Designing a minibinder against a putative ASCH domain protein

The target, a putative ASCH domain-containing protein from a viral metagenome: MPTIDWTDFRALTVRQPWASAIVSGSKRVENRTWPCPFRQPRWIAIHAGRAEPPGDEIPDDLCWPGLDERSLPLGAMVGLALVKGSLPIDADDRRLASPWASGPHCWLIRRVIDLAEPVPCRGALSLWRVPAPVVRRIKAQVIG

The starting binder, 87 residues long: DRDLEEEARRILELYRTNPTEARRQIRELLRTYVNDREVLRELQRFIERYLEILNADDDDDDDDEEDRLFNLRVFMRHILRYIRRHL

The predicted pose of the binder on its target:
Amino acid sequence: MPTIDWTDFRALTVRQPWASAIVSGSKRVENRTWPCPFRQPRWIAIHAGRAEPPGDEIPDDLCWPGLDERSLPLGAMVGLALVKGSLPIDADDRRLASPWASGPHCWLIRRVIDLAEPVPCRGALSLWRVPAPVVRRIKAQVIG
Amino acid sequence: DRDLEEEARRILELYRTNPTEARRQIRELLRTYVNDREVLRELQRFIERYLEILNADDDDDDDDEEDRLFNLRVFMRHILRYIRRHL
Repeated sequence: MPTIDWTDFRALTVRQPWASAIVSGSKRVENRTWPCPFRQPRWIAIHAGRAEPPGDEIPDDLCWPGLDERSLPLGAMVGLALVKGSLPIDADDRRLASPWASGPHCWLIRRVIDLAEPVPCRGALSLWRVPAPVVRRIKAQVIG
Repeated sequence: DRDLEEEARRILELYRTNPTEARRQIRELLRTYVNDREVLRELQRFIERYLEILNADDDDDDDDEEDRLFNLRVFMRHILRYIRRHL
């Protein structure tokens, strides 16, 4: 399995609650209007955007006893995901039987690491390069 | 308590084939015992022991099973963080 490339470390901004559903829940498909550019599996950071969650249902796998769902991190790195490319929603692949798959491009997530402490930072569009100070804060939690 | 350990083990093994359901079941187990520190300590010790066994018994493979085991370890650490907050 590929190791984390801290020298060219990228992030993807995801709206809550779906950012937490990836790193702390069971969401293993991320839907985008553009295909994943990776030819080999690659670790990226999952950044929770600043937009508030929609006013509807919180995913069931985030409803833990003693957790306040209203306190999901916003504007912060929440974890890492190992991404192995993407498939169009109409592909004949059992991974797209997921309730999380809606397309048009389903990014496939193989492994996740949640951060014990979210790392506040601004987001950006697409797959953006994580600034060095933020990389250091993430790395400290992951490597130990 | 052997019945508690068997229930926890069953749920953790379920995670390998049905993560969503396993998360639901462990949530219910933790809710049942949220105010019982003795039970929470017992769960903590079981999960810590299970993690050590999983980390020691590393039979590497580049397929989906390796990914599920990786994610299971993360899930177990997540459970431990929850338990420790309530002790």

The starting design met the target with its second and fourth helices. Helix 2 lay against the target's Ser24 to Ser26 and a loop running from Asp60 to Pro65. Helix 4 reached the same loop and also followed the strand from Arg110 to Asp114, which offered charged side chains, exposed backbone and a hydrophobic patch where Ile113 adjoined Trp43. All structures here were predicted, and every verdict on binding was computed from them, with nothing measured.

Each variant was built on the best design so far, the incumbent. Changed positions always belong to the binder.

1. The first variant had asparagine in place of Asp62, threonine in place of Asn71, leucine in place of Arg81 and valine in place of Arg85. Asn71 had hydrogen-bonded to the target's backbone at Arg110 and Val112, and Arg81 had paired with its Asp114 and rested against Ala116. The other two had no steady contact. Together the changes were predicted to be detrimental to binding. The variant could not be placed reliably on the target. Losing the polar contacts at 71 and 81 may have mattered, but no single change could be blamed.

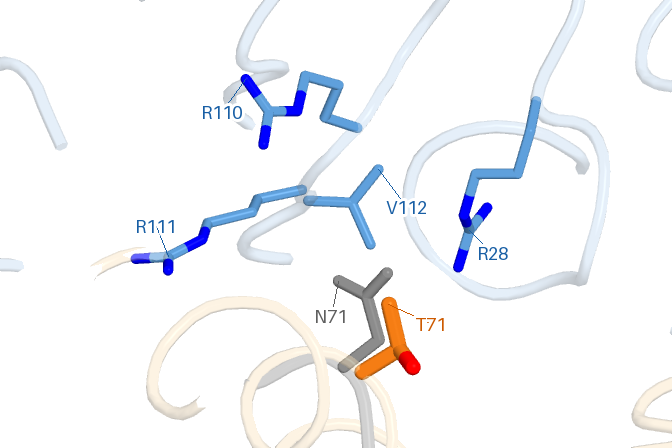
Threonine in place of Asn71, laid onto the earlier pose, with the old side chain gray, the new one orange and target Arg28, Arg110, Arg111 and Val112 blue. Only one of the repeated predictions is pictured each time, with dashes for its possible hydrogen bonds; a bond that most other predictions lack is treated as absent in the text.

2. Threonine was put in place of Val74, which only grazed the target's Val112 and Asp114. The computed result was a regression from the incumbent, which stayed. The pose was again uncertain, so there were no contacts to explain why adding a hydroxyl to this short, branched side chain hurt.

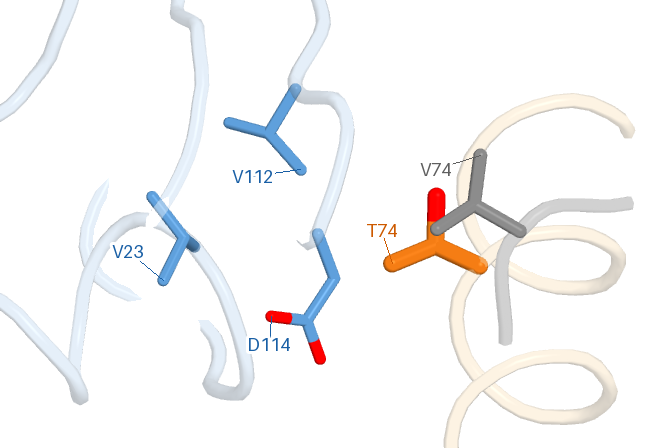
Threonine in place of Val74, with target Val23, Val112 and Asp114.

3. Glutamate went in place of Asn71, the residue bonded to the target's backbone at Arg110 and Val112. This variant was predicted to associate less readily than the incumbent. No dependable pose emerged. An amide can both donate and accept hydrogen bonds along a strand edge, whereas a carboxylate only accepts, so the nearby target arginines probably could not make up for the lost fit.

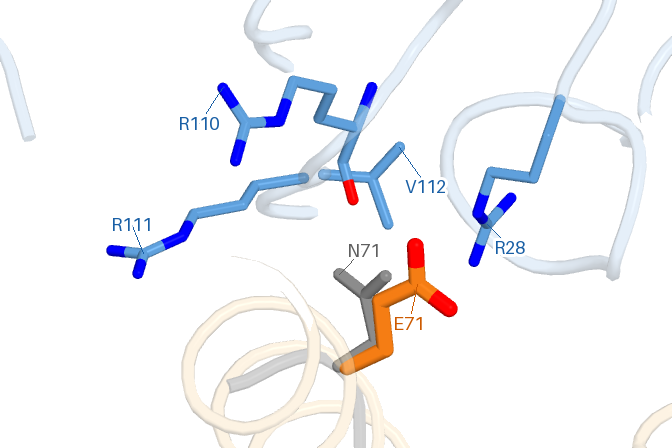
Glutamate in place of Asn71, laid onto the earlier pose, with target Arg28, Arg110, Arg111 and Val112.

4. Asparagine was tried in place of Val74, at the glancing contact with target Val112 and Asp114. In the prediction it came out far ahead and became the incumbent. Asn74 hydrogen-bonded to the target's backbone at Val23 and Asp114 and nestled against Val112 and Ile113. Elsewhere, binder Arg27 gained a salt bridge to target Asp61, while binder Thr20 lost its bond to Ser26. The amide seemed to suit a spot lined with polar backbone groups, which valine could not satisfy and threonine perhaps could not reach.

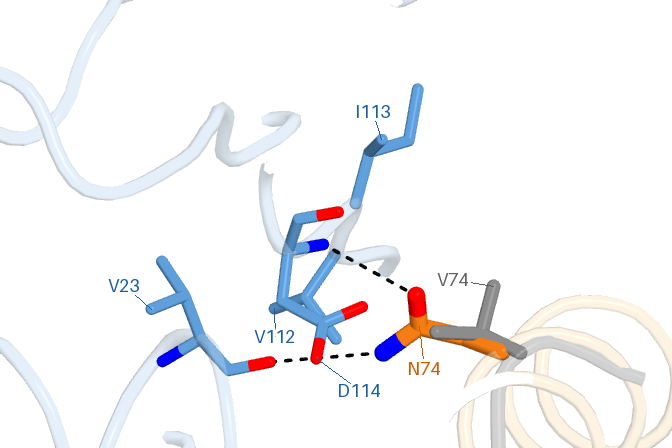
Asparagine in place of Val74, with target Val23, Val112, Ile113 and Asp114.

5. Arginine was introduced in place of Leu30, which lay against the target's Trp64. It produced a large loss in predicted binding and was dropped. Arg30 found a salt bridge with target Asp68, but the binder's Arg27, Arg31 and His78 lost contacts with Asp61, Pro65 and Trp64, respectively. A long, charged side chain apparently disturbed the fit around this hydrophobic part of the loop by more than the ion pair repaid.

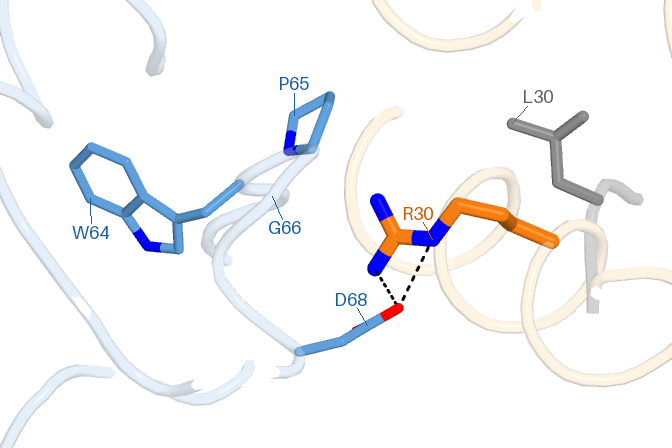
Arginine in place of Leu30, with target Trp64, Pro65, Gly66 and Asp68.

6. This variant combined alanine in place of Glu21, asparagine in place of Arg23, histidine in place of Arg27 and glutamate in place of Asp63. Both arginines had paired with target Asp61 and bonded to the target's backbone, Arg23 at Ser24 and Arg27 at Asp60 and Cys63. Asp63 had only brushed target Arg110, and Glu21 had no steady partner. The set was predicted to benefit binding, and all four changes were carried forward. Asn23 and His27 settled against target Cys63 and Trp64, with His27 bonding to the Trp64 backbone. Glu63 formed a salt bridge with Arg110, and Ala21 stayed clear of the target. Binder Tyr15 and Thr20 gained bonds to Arg28 and Ser26, while Leu30 and Phe75 left Trp64. Shorter side chains may have let helix 2 sit closer to the loop, though the credit could not be divided.

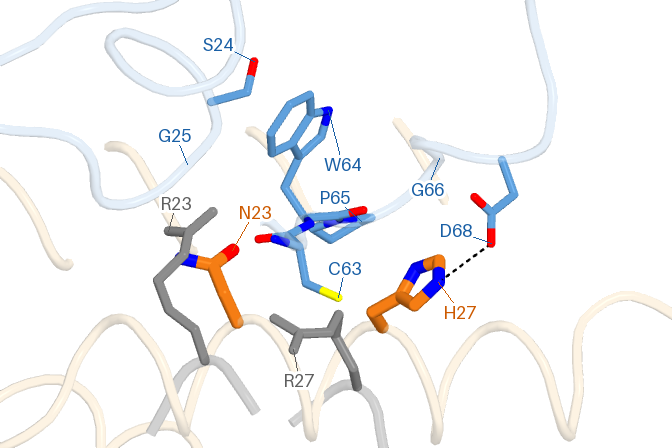
Histidine in place of Arg27 and asparagine in place of Arg23, with target Ser24, Gly25, Cys63, Trp64, Pro65, Gly66 and Asp68.

7. Glutamine went in place of Asn74, which bridged the target's backbone at Val23 and Asp114. The computed outcome was essentially no change, so asparagine stayed. Gln74 lay against target Ile113 without those hydrogen bonds, while binder His78 gained contact with Ser24 and Trp64. Either this compensated, or the particular bonds mattered less than having a neutral amide here.

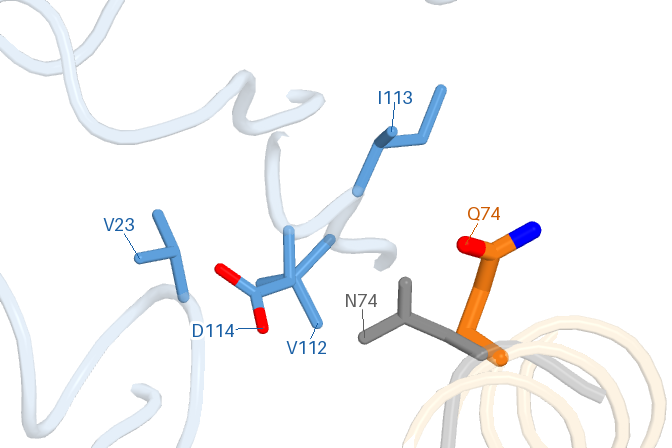
Glutamine in place of Asn74, with target Val23, Val112, Ile113 and Asp114.

8. Aspartate was put in place of Asn74, between the same stretches of target backbone. The variant was predicted to associate far less readily than the incumbent. Asp74 kept the bond to the Asp114 backbone but lost target Val23, Val112 and Ile113. Since aspartate has nearly the shape of asparagine, the likely cost was a partly buried negative charge, unable to donate a hydrogen bond and close to the acidic Asp114.

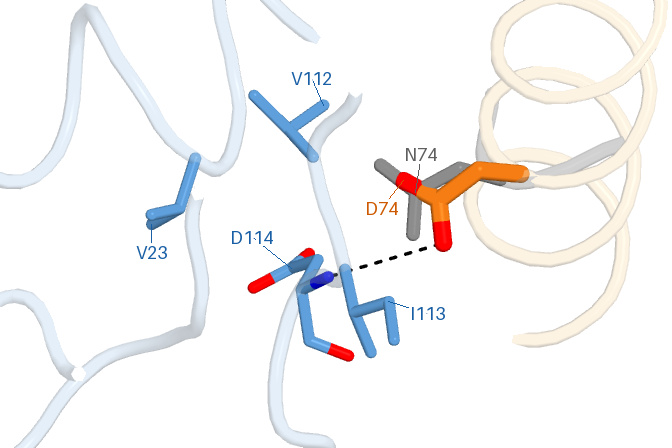
Aspartate in place of Asn74, with target Val23, Val112, Ile113 and Asp114.

9. Phenylalanine was tried in place of Tyr15, a helix 1 residue hydrogen-bonded to target Arg28. It came out level with the incumbent in the prediction and was not adopted. Without the hydroxyl, the ring only skimmed Arg28, suggesting that this peripheral bond contributed little.

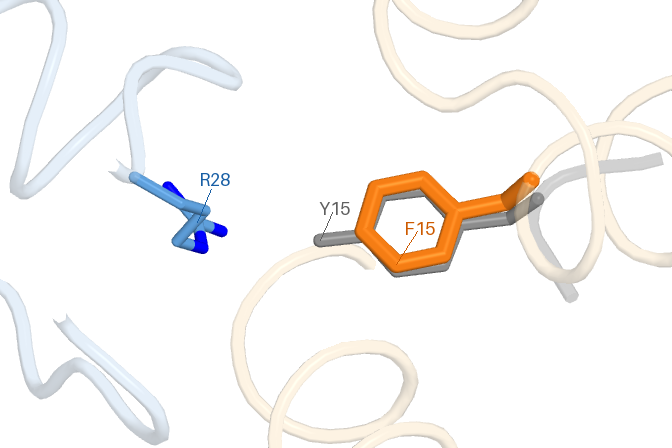
Phenylalanine in place of Tyr15, with target Arg28.

10. Isoleucine was introduced in place of Arg24, which made only slight contact with target Asp60 and Cys63. It produced no net change in modelled binding, and arginine remained. Ile24 leaned on target Asp61 and Cys63, but binder His27 lost its bond to the Trp64 backbone, so the two effects may have cancelled.

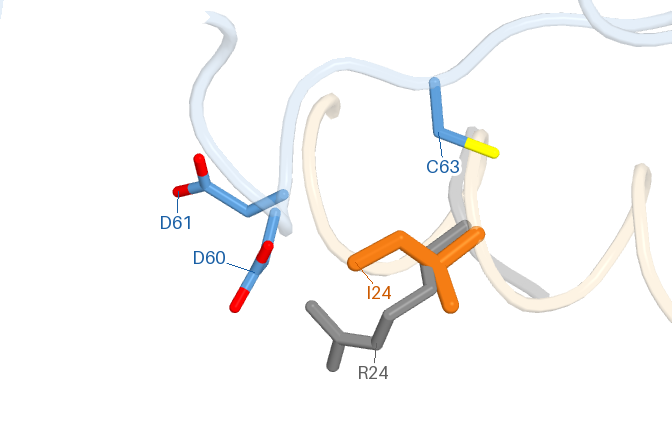
Isoleucine in place of Arg24, with target Asp60, Asp61 and Cys63.

11. Methionine then went in place of Arg24, at the same loose contact with the target's loop. The change was predicted to be neutral and was set aside. Met24 also rested on target Asp61 and Cys63, this time with no loss elsewhere. Extra hydrophobic contact at this acidic edge seemed to be worth little.

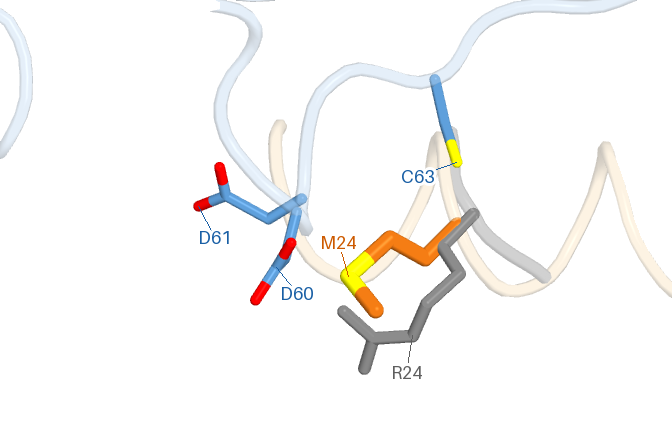
Methionine in place of Arg24, with target Asp60, Asp61 and Cys63.

12. Methionine was put in place of Leu30, which by now sat against target Pro65. The computed result was no different from the incumbent, so leucine stayed. Met30 kept the proline contact, although binder Asn23 slipped off Trp64. Taken with the arginine variant, this suggested that position 30 needed nonpolar character more than an exact shape.

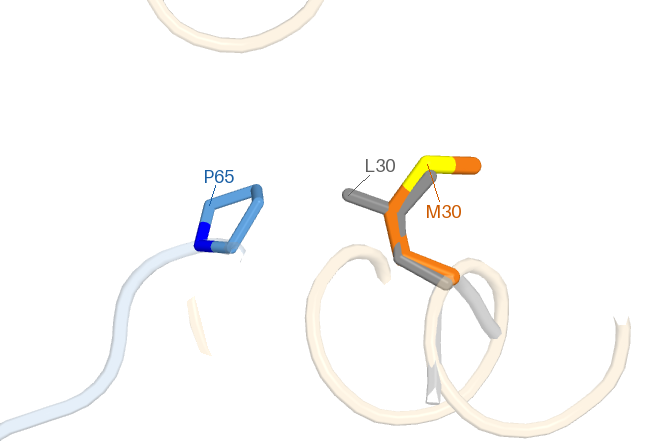
Methionine in place of Leu30, with target Pro65.

13. Tyrosine went in place of Phe70, whose ring lay among the target's Trp43, Arg111 and Ile113. This variant was predicted to associate less readily than the incumbent. Tyr70 touched the same residues, so the contacts did not explain the loss. The hydroxyl may have been partly buried without a partner.

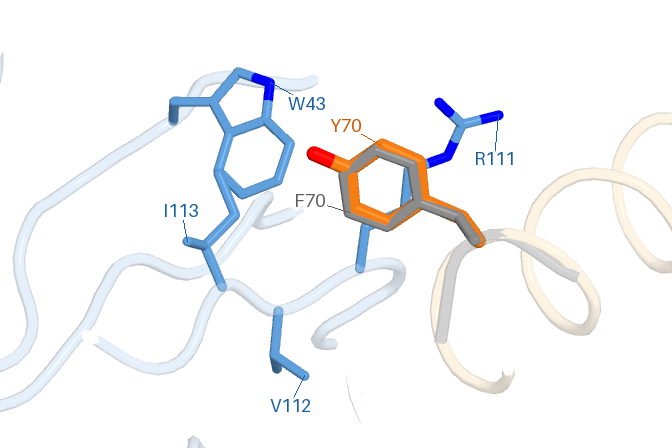
Tyrosine in place of Phe70, with target Trp43, Arg111, Val112 and Ile113.

14. Histidine was tried in place of Thr20, which bonded to target Ser26 and touched Asp61. The prediction put it level with the incumbent, and threonine was retained. His20 kept only the Asp61 contact, so the bond to Ser26 appeared dispensable.

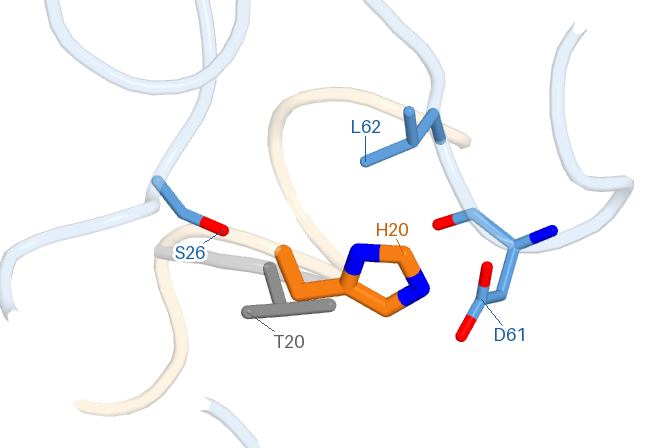
Histidine in place of Thr20, with target Ser26, Asp61 and Leu62.

15. Lysine was introduced in place of Glu63, the salt-bridge partner of target Arg110. It made no net difference to predicted binding and was not kept. Lys63 hardly met the arginine. An exposed ion pair often gains little over solvation by water, and a flexible lysine can turn away from a like charge.

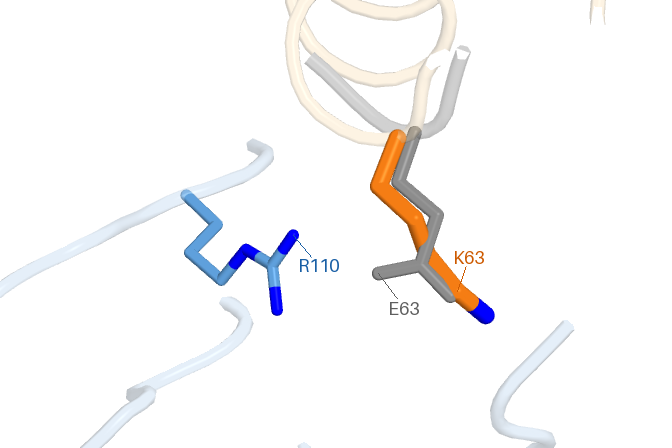
Lysine in place of Glu63, with target Arg110.

16. Lysine went in place of Glu66, which paired with target Arg111. The charge reversal was predicted to be neutral, and glutamate stayed. Lys66 made only fleeting contact with Arg111. Binder Asp67 still engaged both target arginines, which may be why either flanking glutamate could be spared.

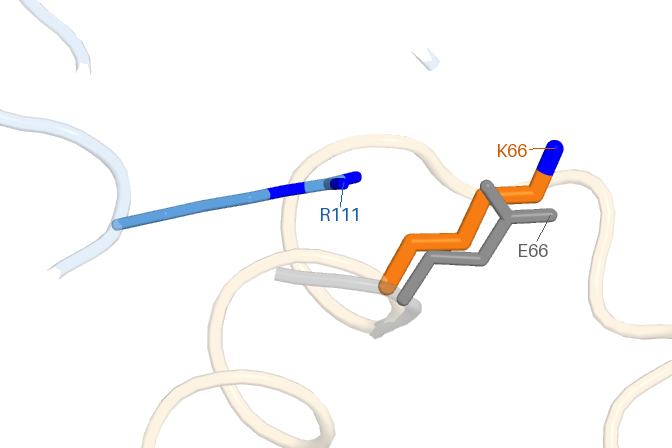
Lysine in place of Glu66, with target Arg111.

17. Alanine was put in place of Phe70, the ring against target Trp43, Arg111 and Ile113. The computed outcome was a large regression from the incumbent. Ala70 reached only Arg111, and binder Asn23 lost touch with target Cys63. A methyl group presumably left the hydrophobic patch uncovered. With the tyrosine result, this pointed to a need for bulk without a polar tip.

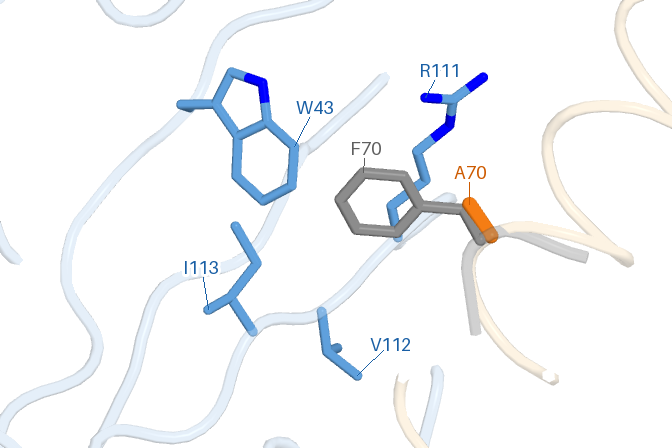
Alanine in place of Phe70, with target Trp43, Arg111, Val112 and Ile113.

18. Asparagine went in place of Arg85, whose positive charge sat close to the target's Arg70. The variant was predicted to associate about as readily as the incumbent, which stayed. Asn85 scarcely reached Arg70, while binder His78 gained contact with target Ser24 and Trp64 and His27 lost some with Trp64. Any repulsion between the arginines had probably been mild.

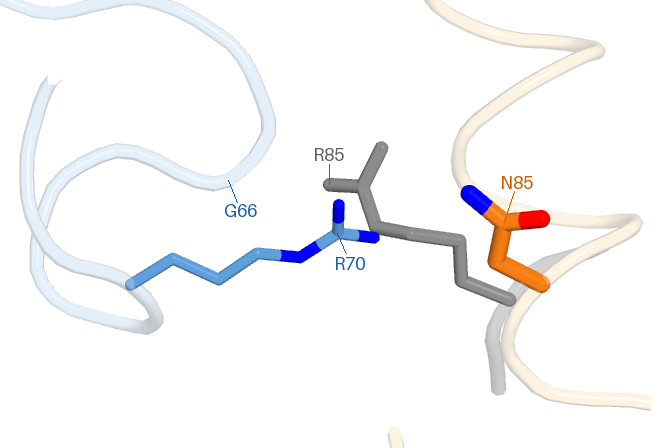
Asparagine in place of Arg85, with target Gly66 and Arg70.

19. Methionine was tried in place of Ile26, which rested against target Pro65. It came out ahead in the prediction and became the incumbent. Met26 held the same contact, but its neighbors shifted. Binder Thr20 moved from target Asp61 to Leu62, Asn23 moved from Cys63 to Pro65, Arg24 met Asp61, and Tyr15 let go of Arg28. The unbranched, flexible side chain may have allowed helix 2 to seat better along the loop.

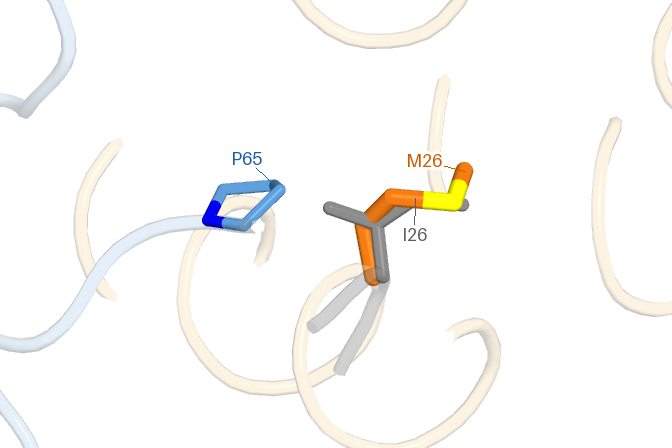
Methionine in place of Ile26, with target Pro65.

The best design overall carried Ala21, Asn23, Met26, His27, Glu63 and Asn74. It was predicted, with a confidently modelled interface, to bind far better than the start.

Its sequence: DRDLEEEARRILELYRTNPTAANRQMHELLRTYVNDREVLRELQRFIERYLEILNADDDDDDEDEEDRLFNLRNFMRHILRYIRRHL

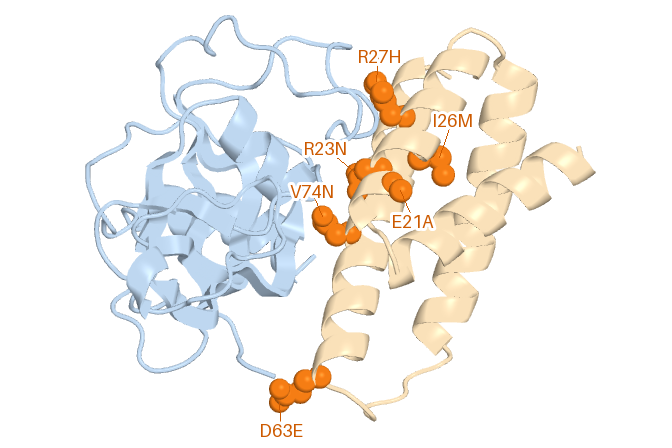
The final complex, with the target pale blue, the binder pale orange and the side chains that differ from the start as orange spheres.

For this target, the predictions favor a binder that holds both the Arg110 to Asp114 strand and the loop around Trp64 and Pro65. Along the strand, they favor phenylalanine at binder position 70 to cover Trp43 and Ile113, asparagine at 71 to pair with the backbone, and a neutral amide, asparagine or glutamine, at 74. Binder Asp67 and Arg81 supplied salt bridges, though neither was changed alone.

At the loop, the predictions favor methionine at 26 and leucine or methionine at 30, both against the target's Pro65. Asn23 and His27 fitted here too, but arrived as part of a group. Positions 15, 20, 24, 63, 66 and 85 tolerated the replacements tried, so their individual contacts seem to matter little. The choices to avoid, on these predictions, are arginine at 30, alanine or tyrosine at 70, glutamate at 71, and aspartate or a short, branched side chain at 74.